# Fitting a nanobody to a NUDIX domain-containing protein

The site on this NUDIX domain-containing protein mixes acidic side chains with methionines, a tryptophan and exposed loop backbone. A binder has to cover the greasy parts while compensating polar groups for the water it displaces. All structures and outcomes here are computed predictions, not measurements.

Target sequence: MNVTTKPNGVLTRALEYLRPAFVQAAALCLREGPRGLEVMLVKTFRRRHWITPKGWPMKDMTLAEAAAMEAWEEAGVRGRLHPEPVGAFTYTKLKKSGLPVQCRPHVFRIDVETVAEDYPEADRRERQWFPLPEAIEAVHNPDLKAMLRQL

Starting nanobody: EVQLVESGGGLVQPGGSLRLSCAASGRIGNIRLMAWYRQAPGKGRELVAGIHDSGSTNYADSVKGRFTISRDNAKNTLYLQMNSLRPEDTAVYYCVAFSIEPPSASSKTLRYFFYWGQGTLVTVSS

The predicted pose of the binder on its target:
């Protein structure tokens, strides 16, 4: 009888928590609007959660520059990029294999000057301005909620 | 401030090759990255390949080993050599420039811009 041994659920979860989180960049897109300070959020494809635009680092670009690229790609946002991060958050992502991995986007402030209608993900990703109190309620991630409360 | 004009698209059979060109003009001194994006029918635009002002390159996984991005600085021209073309490479290809202005005396923030051209169509018929 051939017995296939797999790590038990507890051990597998412990090994996952020992892995370093994958670095990402995220954009905190802000403007002063008629309802006070407002935040541009985008909706994730699978879980349909509101979150900051985010993505992977690019070679020879700073994380801040990567955040600016994601703000444009996902939300059509341009403006003034703050080169120092304002914070970070962590979330769990499932790979195609089903393996959970942790991702840690470092968050960079963008003072929004223009919002385009024609941008890379315009026809497939929802974007929305939220007044800050509504943004705090709309985001799912607790670290990101806490970051928004500090604004 | 930056004008980008693409050329070189066309119809090609699977397994074939094309070379795209993008002529850049205007205020090009602040460009940090030039890139090719593509938009397949019914889809959004996706990054295909980029080349940083340092010369470093990035590629989408779907094109690695088949496409080569390059830049001729004397001509201010970006190229994309596309080999082993597949029907799923059918798209409008856009040249893109990402520029960042240096900080001003009064601010440490960096104003950034994205520019793109009108696109050139690549059709790979099965």
């Amino acid at each position: 009888m051939n017995v296939t041994t797999k790590p038990n659920g507890v051990l597998t979860r412990a090994l996952e928590y020992l892995r370093p989180a994958f670095v990402q960049a995220a954009a905190l897109c802000l403007r002063e609007g008629p309802r006070g300070l407002e935040v541009m959020l985008v909706k994730t494809f699978r879980r349909r959660h509101w979150i900051t635009p985010k993505g992977w680092p690019m070679k020879d670009m700073t994380l801040a520059e990567a955040a600016a690229m994601e703000a444009w790609e996902e939300a059509g946002v341009r403006g003034r990029l703050h080169p120092e991060p304002v914070g970070a958050f962590t979330y769990t992502k499932l790979k195609k294999s089903g393996l959970p991995v942790q991702c840690r986007p470092h968050v960079f402030r963008i003072d929004v000057e223009t919002v385009a209608e024609d941008y890379p993900e315009a026809d497939r990703r929802e974007r929305q301005w939220f007044p800050l109190p509504e943004a705090i309620e709309a985001v799912h991630n607790p670290d990101l909620k806490a970051m928004l409360r500090q604004l | 401030e930056v004008q980008l004009v693409e050329s070189g698209g066309g119809l090609v059979q699977p397994g074939g090759s094309l070379r795209l060109s993008c002529a850049a003009s205007g205020r090009i001194g602040n460009i940090r990255l030039m890139a090719w994006y593509r938009q397949a029918p019914g889809k959004g635009r996706e990054l295909v390949a980029g080349i940083h002002d340092s010369g470093s390159t990035n590629y989408a996984d779907s094109v690695k080993g088949r496409f080569t991005i390059s830049r001729d600085n004397a001509k201010n021209t970006l190229y994309l050599q596309m080999n082993s073309l597949r029907p799923e490479d059918t798209a409008v290809y856009y040249c893109v420039a990402f520029s960042i202005e240096p900080p001003s005396a009064s601010s440490k923030t960096l104003r950034y811009f994205f520019y793109w051209g009108q696109g050139t169509l690549v059709t790979v018929s099965s």

Numbering runs sequentially along each chain, not by an antibody scheme. Mutations are always in the binder, and each variant is built on and compared with the current lead, initially the starting nanobody.

## The target's helix and the loop that follows

What does R32Y+K108I+Y112I do?

Result: It is predicted to be very harmful, and the variant cannot be placed reliably. In the current lead, R32 forms a salt bridge with target E65, K108 grazes target P83, and Y112 nestles among target A68, R78, G79, L81 and I110. Losing the charge or the ring could matter, but their effects cannot be separated.

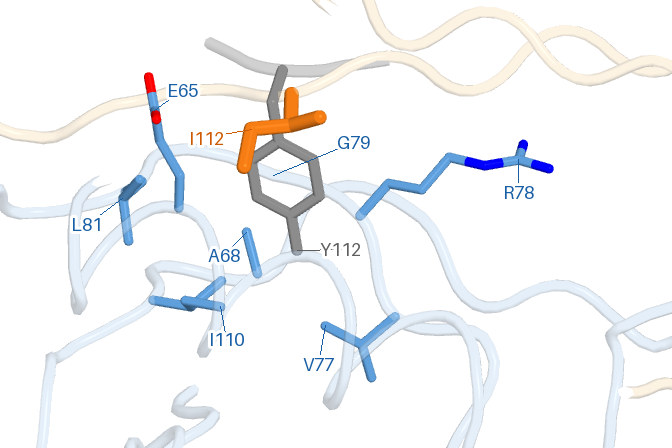
Y112I overlaid on the earlier pose near target A68, L81 and I110, with the old side chain gray, the new one orange and target residues blue. Here and below, any dashes link polar atoms that lie close in one sampled model; only those that persist from model to model count as bonds in the text.

How does V96F+T109Y+L110Q fare?

Result: This CDR3 combination is also predicted to be very harmful, leaving no dependable model of the complex. Beforehand, V96 touches target W72, T109 hydrogen-bonds to target R80, and L110 pairs its backbone with that of target L81. Two new rings may crowd places that suit small side chains.

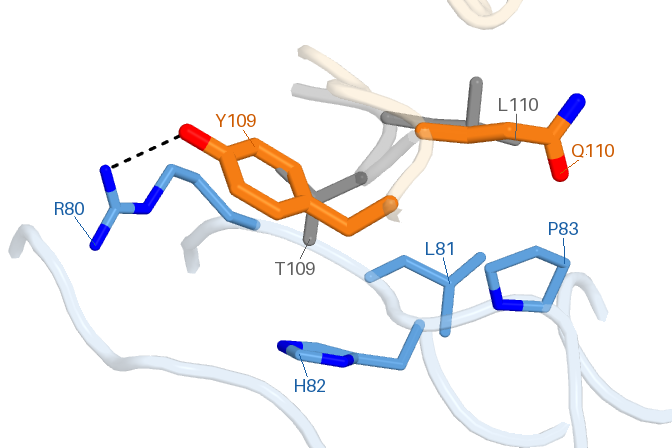
T109Y+L110Q beside target R80, L81, H82 and P83.

What follows from L33F in CDR1?

Result: The mutation is predicted to be harmless, with no clear gain, so L33 stays. Leucine touches target M69, while phenylalanine reaches target M58 as well, and binder F114 adds a hydrogen bond to target R78. There seems to be room here for a larger hydrophobic group.

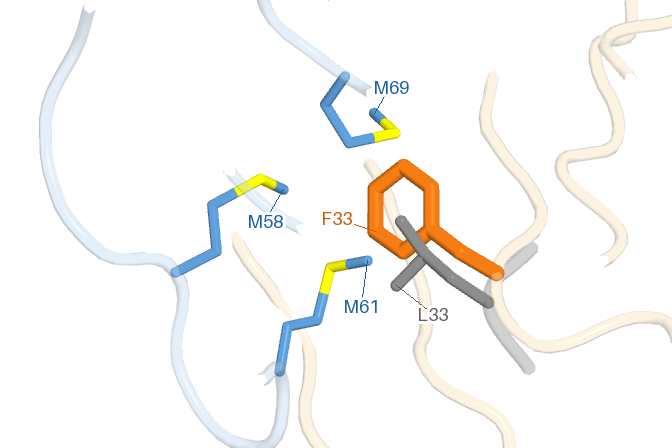
L33F with target M58, M61 and M69.

What happens when F98W enlarges a CDR3 ring?

Result: Tryptophan is predicted to be very harmful. It keeps phenylalanine's contact with target M61 but trades target E65 for M69. Binder Y37 also stops packing against target E73, and binder T109 loses its hydrogen bond to target R80, suggesting that the extra bulk shifts the wider interface.

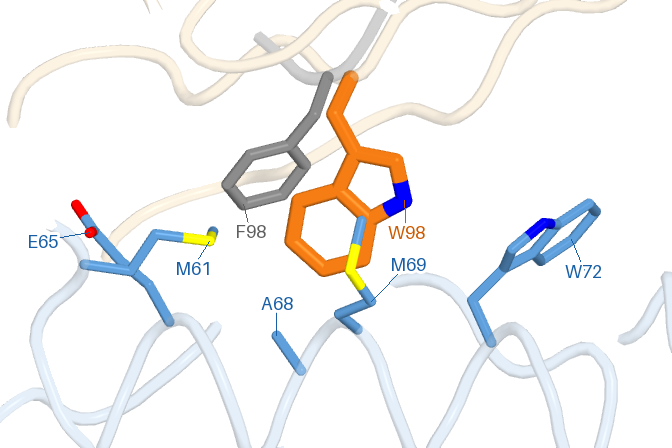
F98W among target M61, E65, A68, M69 and W72.

What is the effect of I100P?

Result: The change is predicted to be very harmful, and no trustworthy binding arrangement emerges. I100 rests against target E65. Proline restricts the backbone and removes its amide hydrogen, so it may distort CDR3.

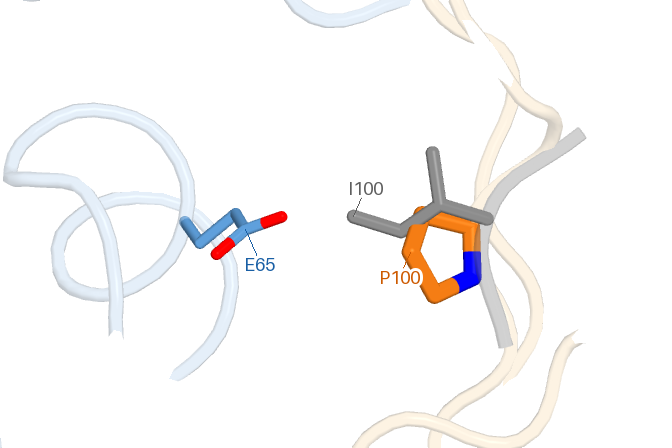
I100P next to target E65.

How does F98Y+Y112I+F114W compare?

Result: Together these are predicted to be very harmful, with the new contacts uncertain. In the current lead, F98 lies against target M61 and E65, F114 covers target M69 and W72, and Y112 sits between the target's helix and loop. An added hydroxyl, a lost ring or an enlarged ring could each upset this packing.

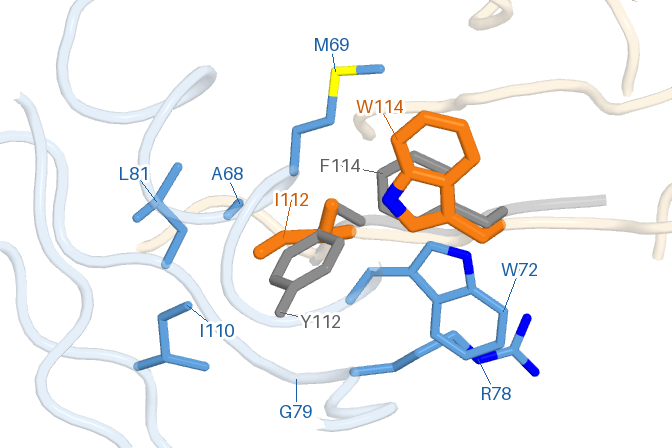
Y112I+F114W with target A68, M69, W72, L81 and I110.

What about I100L+S106G+Y112F?

Result: This variant is predicted to be helpful and becomes the current lead. L100 still touches target E65, and position 106 has no lasting target contact before or after. F112 gives up tyrosine's hydrogen bond to the backbone of target V77 and packs against that residue instead, keeping its other neighbours and its backbone bond to target G79. Binder L110 and R111 gain packing against target P83 and E113, respectively.

A plain ring may suit the largely nonpolar pocket, and glycine may ease a bend in CDR3, but no single mutation can take the credit.

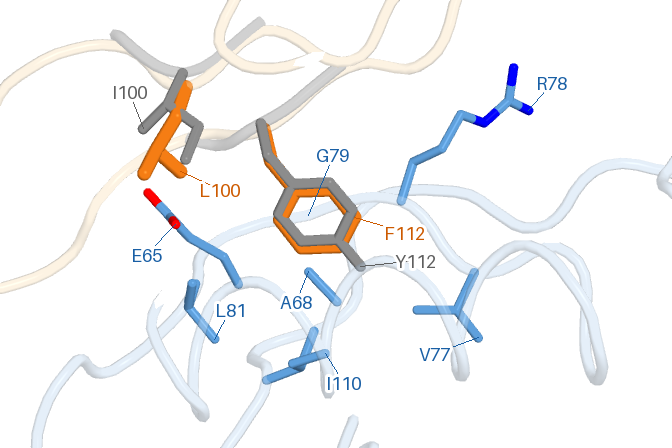
I100L+Y112F with target E65, A68, V77, G79, L81 and I110.

## The acidic patch and the backbone pairing

What does H52E+L110W+F114Y do?

Result: The set is predicted to be very harmful, and the binder's placement becomes unreliable. H52 touches target D60 and hydrogen-bonds to its backbone, so glutamate may meet charge repulsion. Alternatively, W110 may be too bulky beside target P83, or the Y114 hydroxyl may fit poorly where phenylalanine meets target A68, M69 and W72.

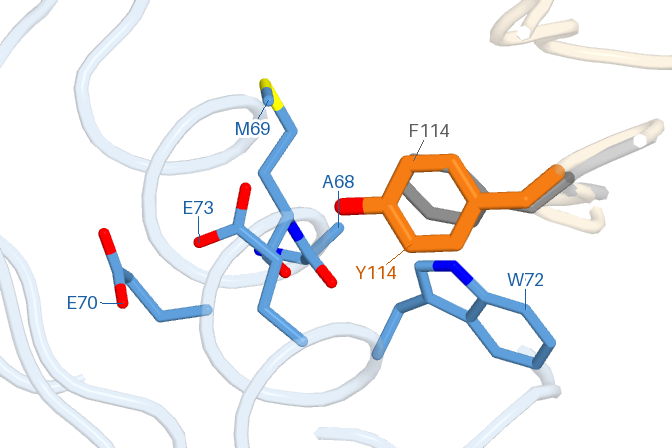
F114Y overlaid on the earlier pose near target A68, M69, W72 and E73.

How does R32K+L110R fare?

Result: The pair is predicted to be helpful, and both mutations carry forward. K32 preserves the salt bridge to target E65. R110 keeps the backbone bond to target L81 but loses leucine's contact with target P83, which binder K108 now meets. Either mutation could be responsible, and the contacts offer no clear explanation.

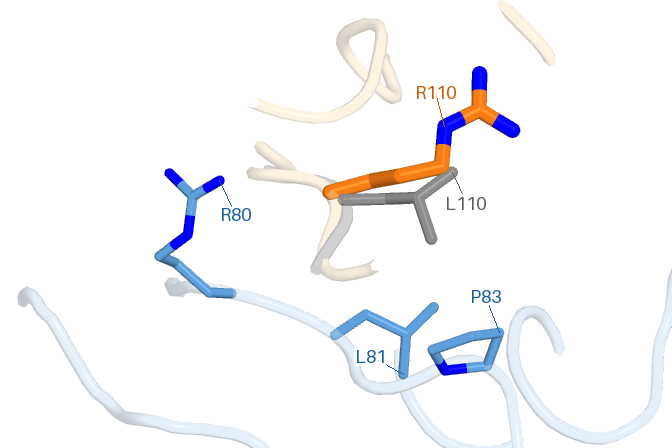
L110R beside target R80, L81 and P83.

What follows from H52L in CDR2?

Result: Leucine is predicted to be helpful and joins the current lead. It gives up histidine's hydrogen bond to target D60 but lies against both D60 and M61. Binder L33, L47 and N58 all gain contact with target M58. Meanwhile, binder S54 loses its hydrogen bond to target D60, and binder S56 and F98 part from target K59 and M61, respectively. Better burial of the methionines plausibly outweighs these losses.

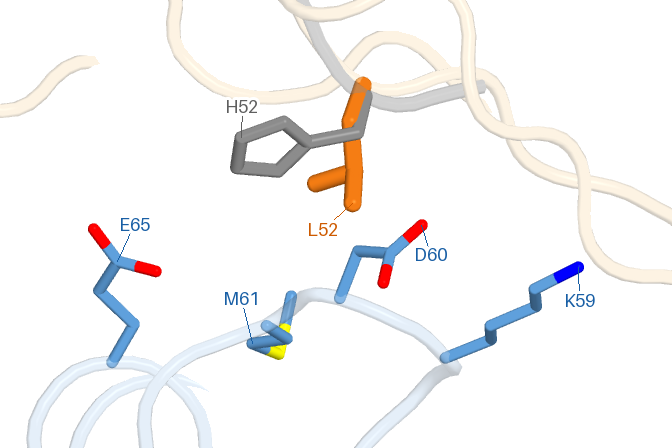
H52L with target K59, D60, M61 and E65.

What is the effect of R110V?

Result: Valine is predicted to be harmful, so R110 stays. The backbone bond to target L81 survives, but distant contacts shift. Binder L33 and L47 leave target M58, and binder N58 loses a hydrogen bond to target K59. In exchange, binder K32 and S54 gain hydrogen bonds to target D60, and binder F98 regains target M61. The side chain thus seems to matter, though its local contacts do not show why.

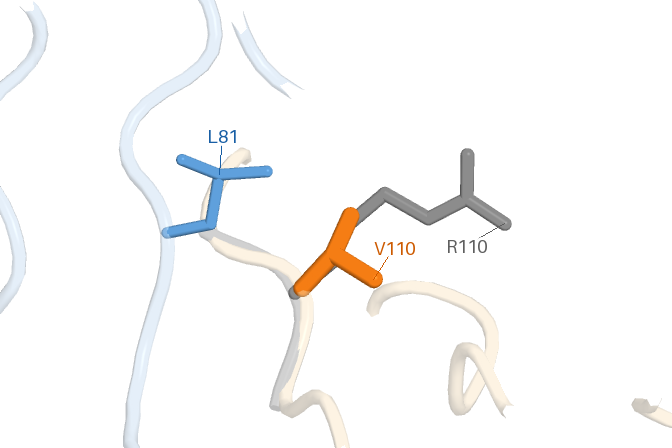
R110V next to target L81.

## The pocket beside the helix and its rim

What happens with K108V?

Result: This mutation is predicted to be harmless but brings no clear benefit, and K108 is retained. Both side chains touch target P83, which suggests that this contact needs no positive charge.

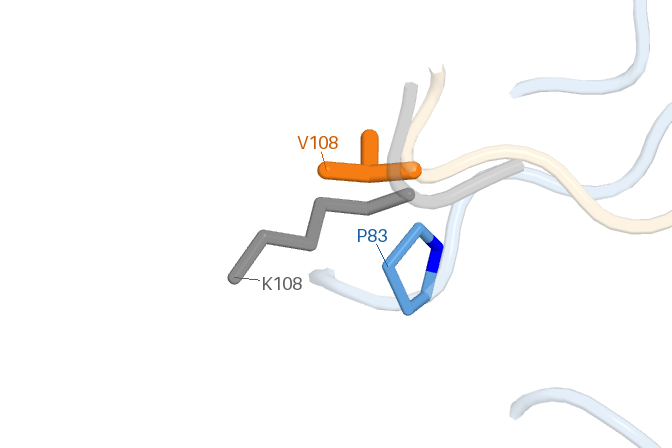
K108V next to target P83.

How does F98K+R111W compare?

Result: The combination is predicted to be very harmful, with no credible bound arrangement. In the current lead, F98 sits against target A68, and R111 forms a salt bridge with target E113 despite the nearby positive charge of target R80. The variant may bury a charge at one position while removing a useful one at the other.

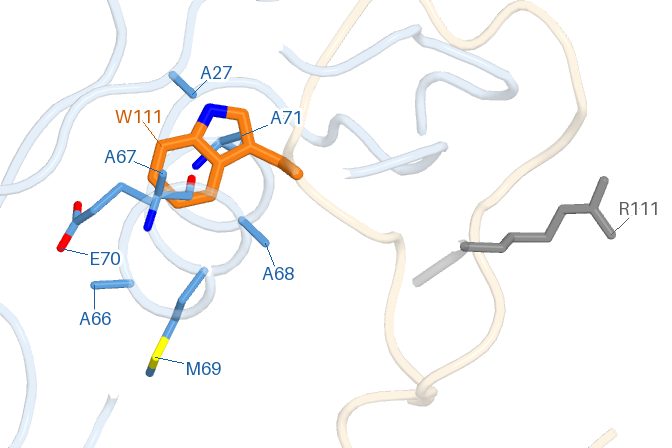
R111W overlaid on the earlier pose, with target A27 and A66 through A71.

What does F112M do?

Result: Methionine is predicted to be harmful and is not kept. It retains contact with target A68, G79, L81 and I110, including the backbone bond, but no longer reaches target V77 and R78. Among other shifts, binder K108 leaves target P83 and binder L100 meets target L81. A flexible chain probably fills this pocket less fully than a flat ring.

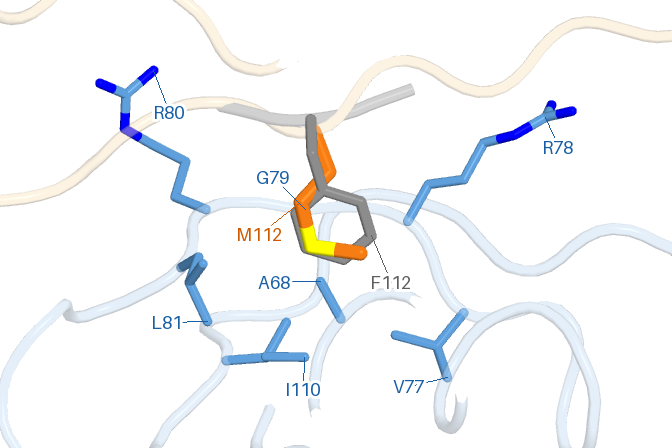
F112M among target A68, V77, R78, G79, L81 and I110.

What about K32N+F98N+F112D?

Result: These mutations are predicted to be very harmful together, and the complex cannot be modelled with confidence. N32 lacks the charge that pairs with target E65, while polar groups replace both rings beside target A68. Burying aspartate near target L81 and I110 is likely costly, though its effect is not isolated.

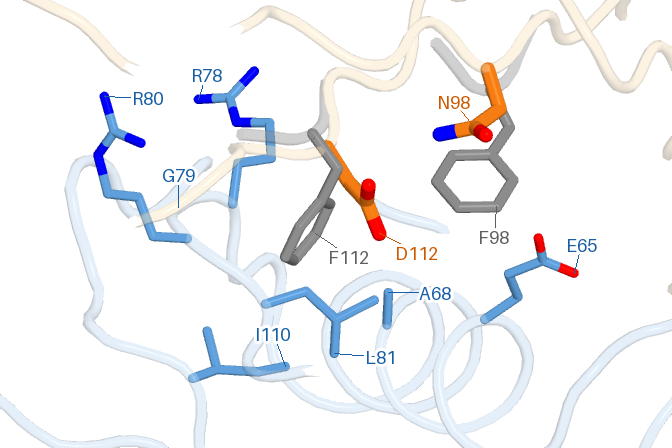
F98N+F112D overlaid on the earlier pose near target E65, A68, L81 and I110.

## The whole interface

The best design is R32K+H52L+I100L+S106G+L110R+Y112F. It is predicted to be far better than the start, and its interface is modelled with confidence.

Its sequence: EVQLVESGGGLVQPGGSLRLSCAASGRIGNIKLMAWYRQAPGKGRELVAGILDSGSTNYADSVKGRFTISRDNAKNTLYLQMNSLRPEDTAVYYCVAFSLEPPSAGSKTRRFFFYWGQGTLVTVSS

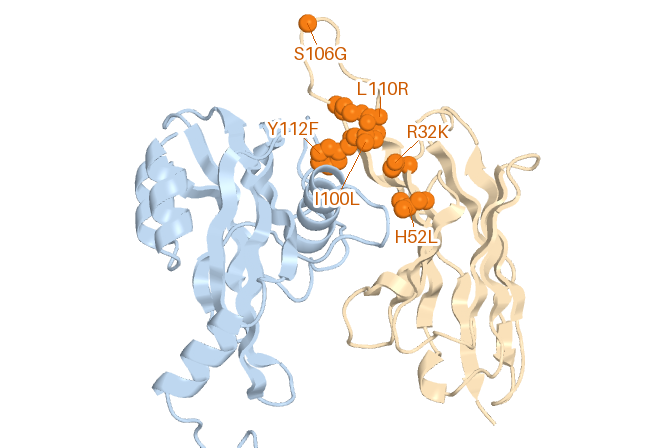
The whole final complex, with the target pale blue, the binder pale orange and side chains that differ from the start as orange spheres.

The predictions favor an aromatic core, with binder F112 in the pocket lined by target A68, V77, L81 and I110, and binder F98 and F114 against the helix. Framework Y37 and W116 cover target W72, and framework R45 pairs with target D118, although no variant tests these three.

Around that core, the favored binder has a positive residue at 32 facing target E65, leucine at 52 beside target M61, and leucine or isoleucine at 100. Its positions 110 and 112 pair backbones with target L81 and G79, with arginine preferred to valine at 110, while its R111 reaches target E113. Binder position 33 tolerates phenylalanine, and 108 tolerates valine.

The predictions argue against tryptophan at 98, proline at 100 and methionine at 112. With less certainty, because the evidence comes from combined mutations, they also discourage polar replacements in the aromatic core and a negative charge facing target D60.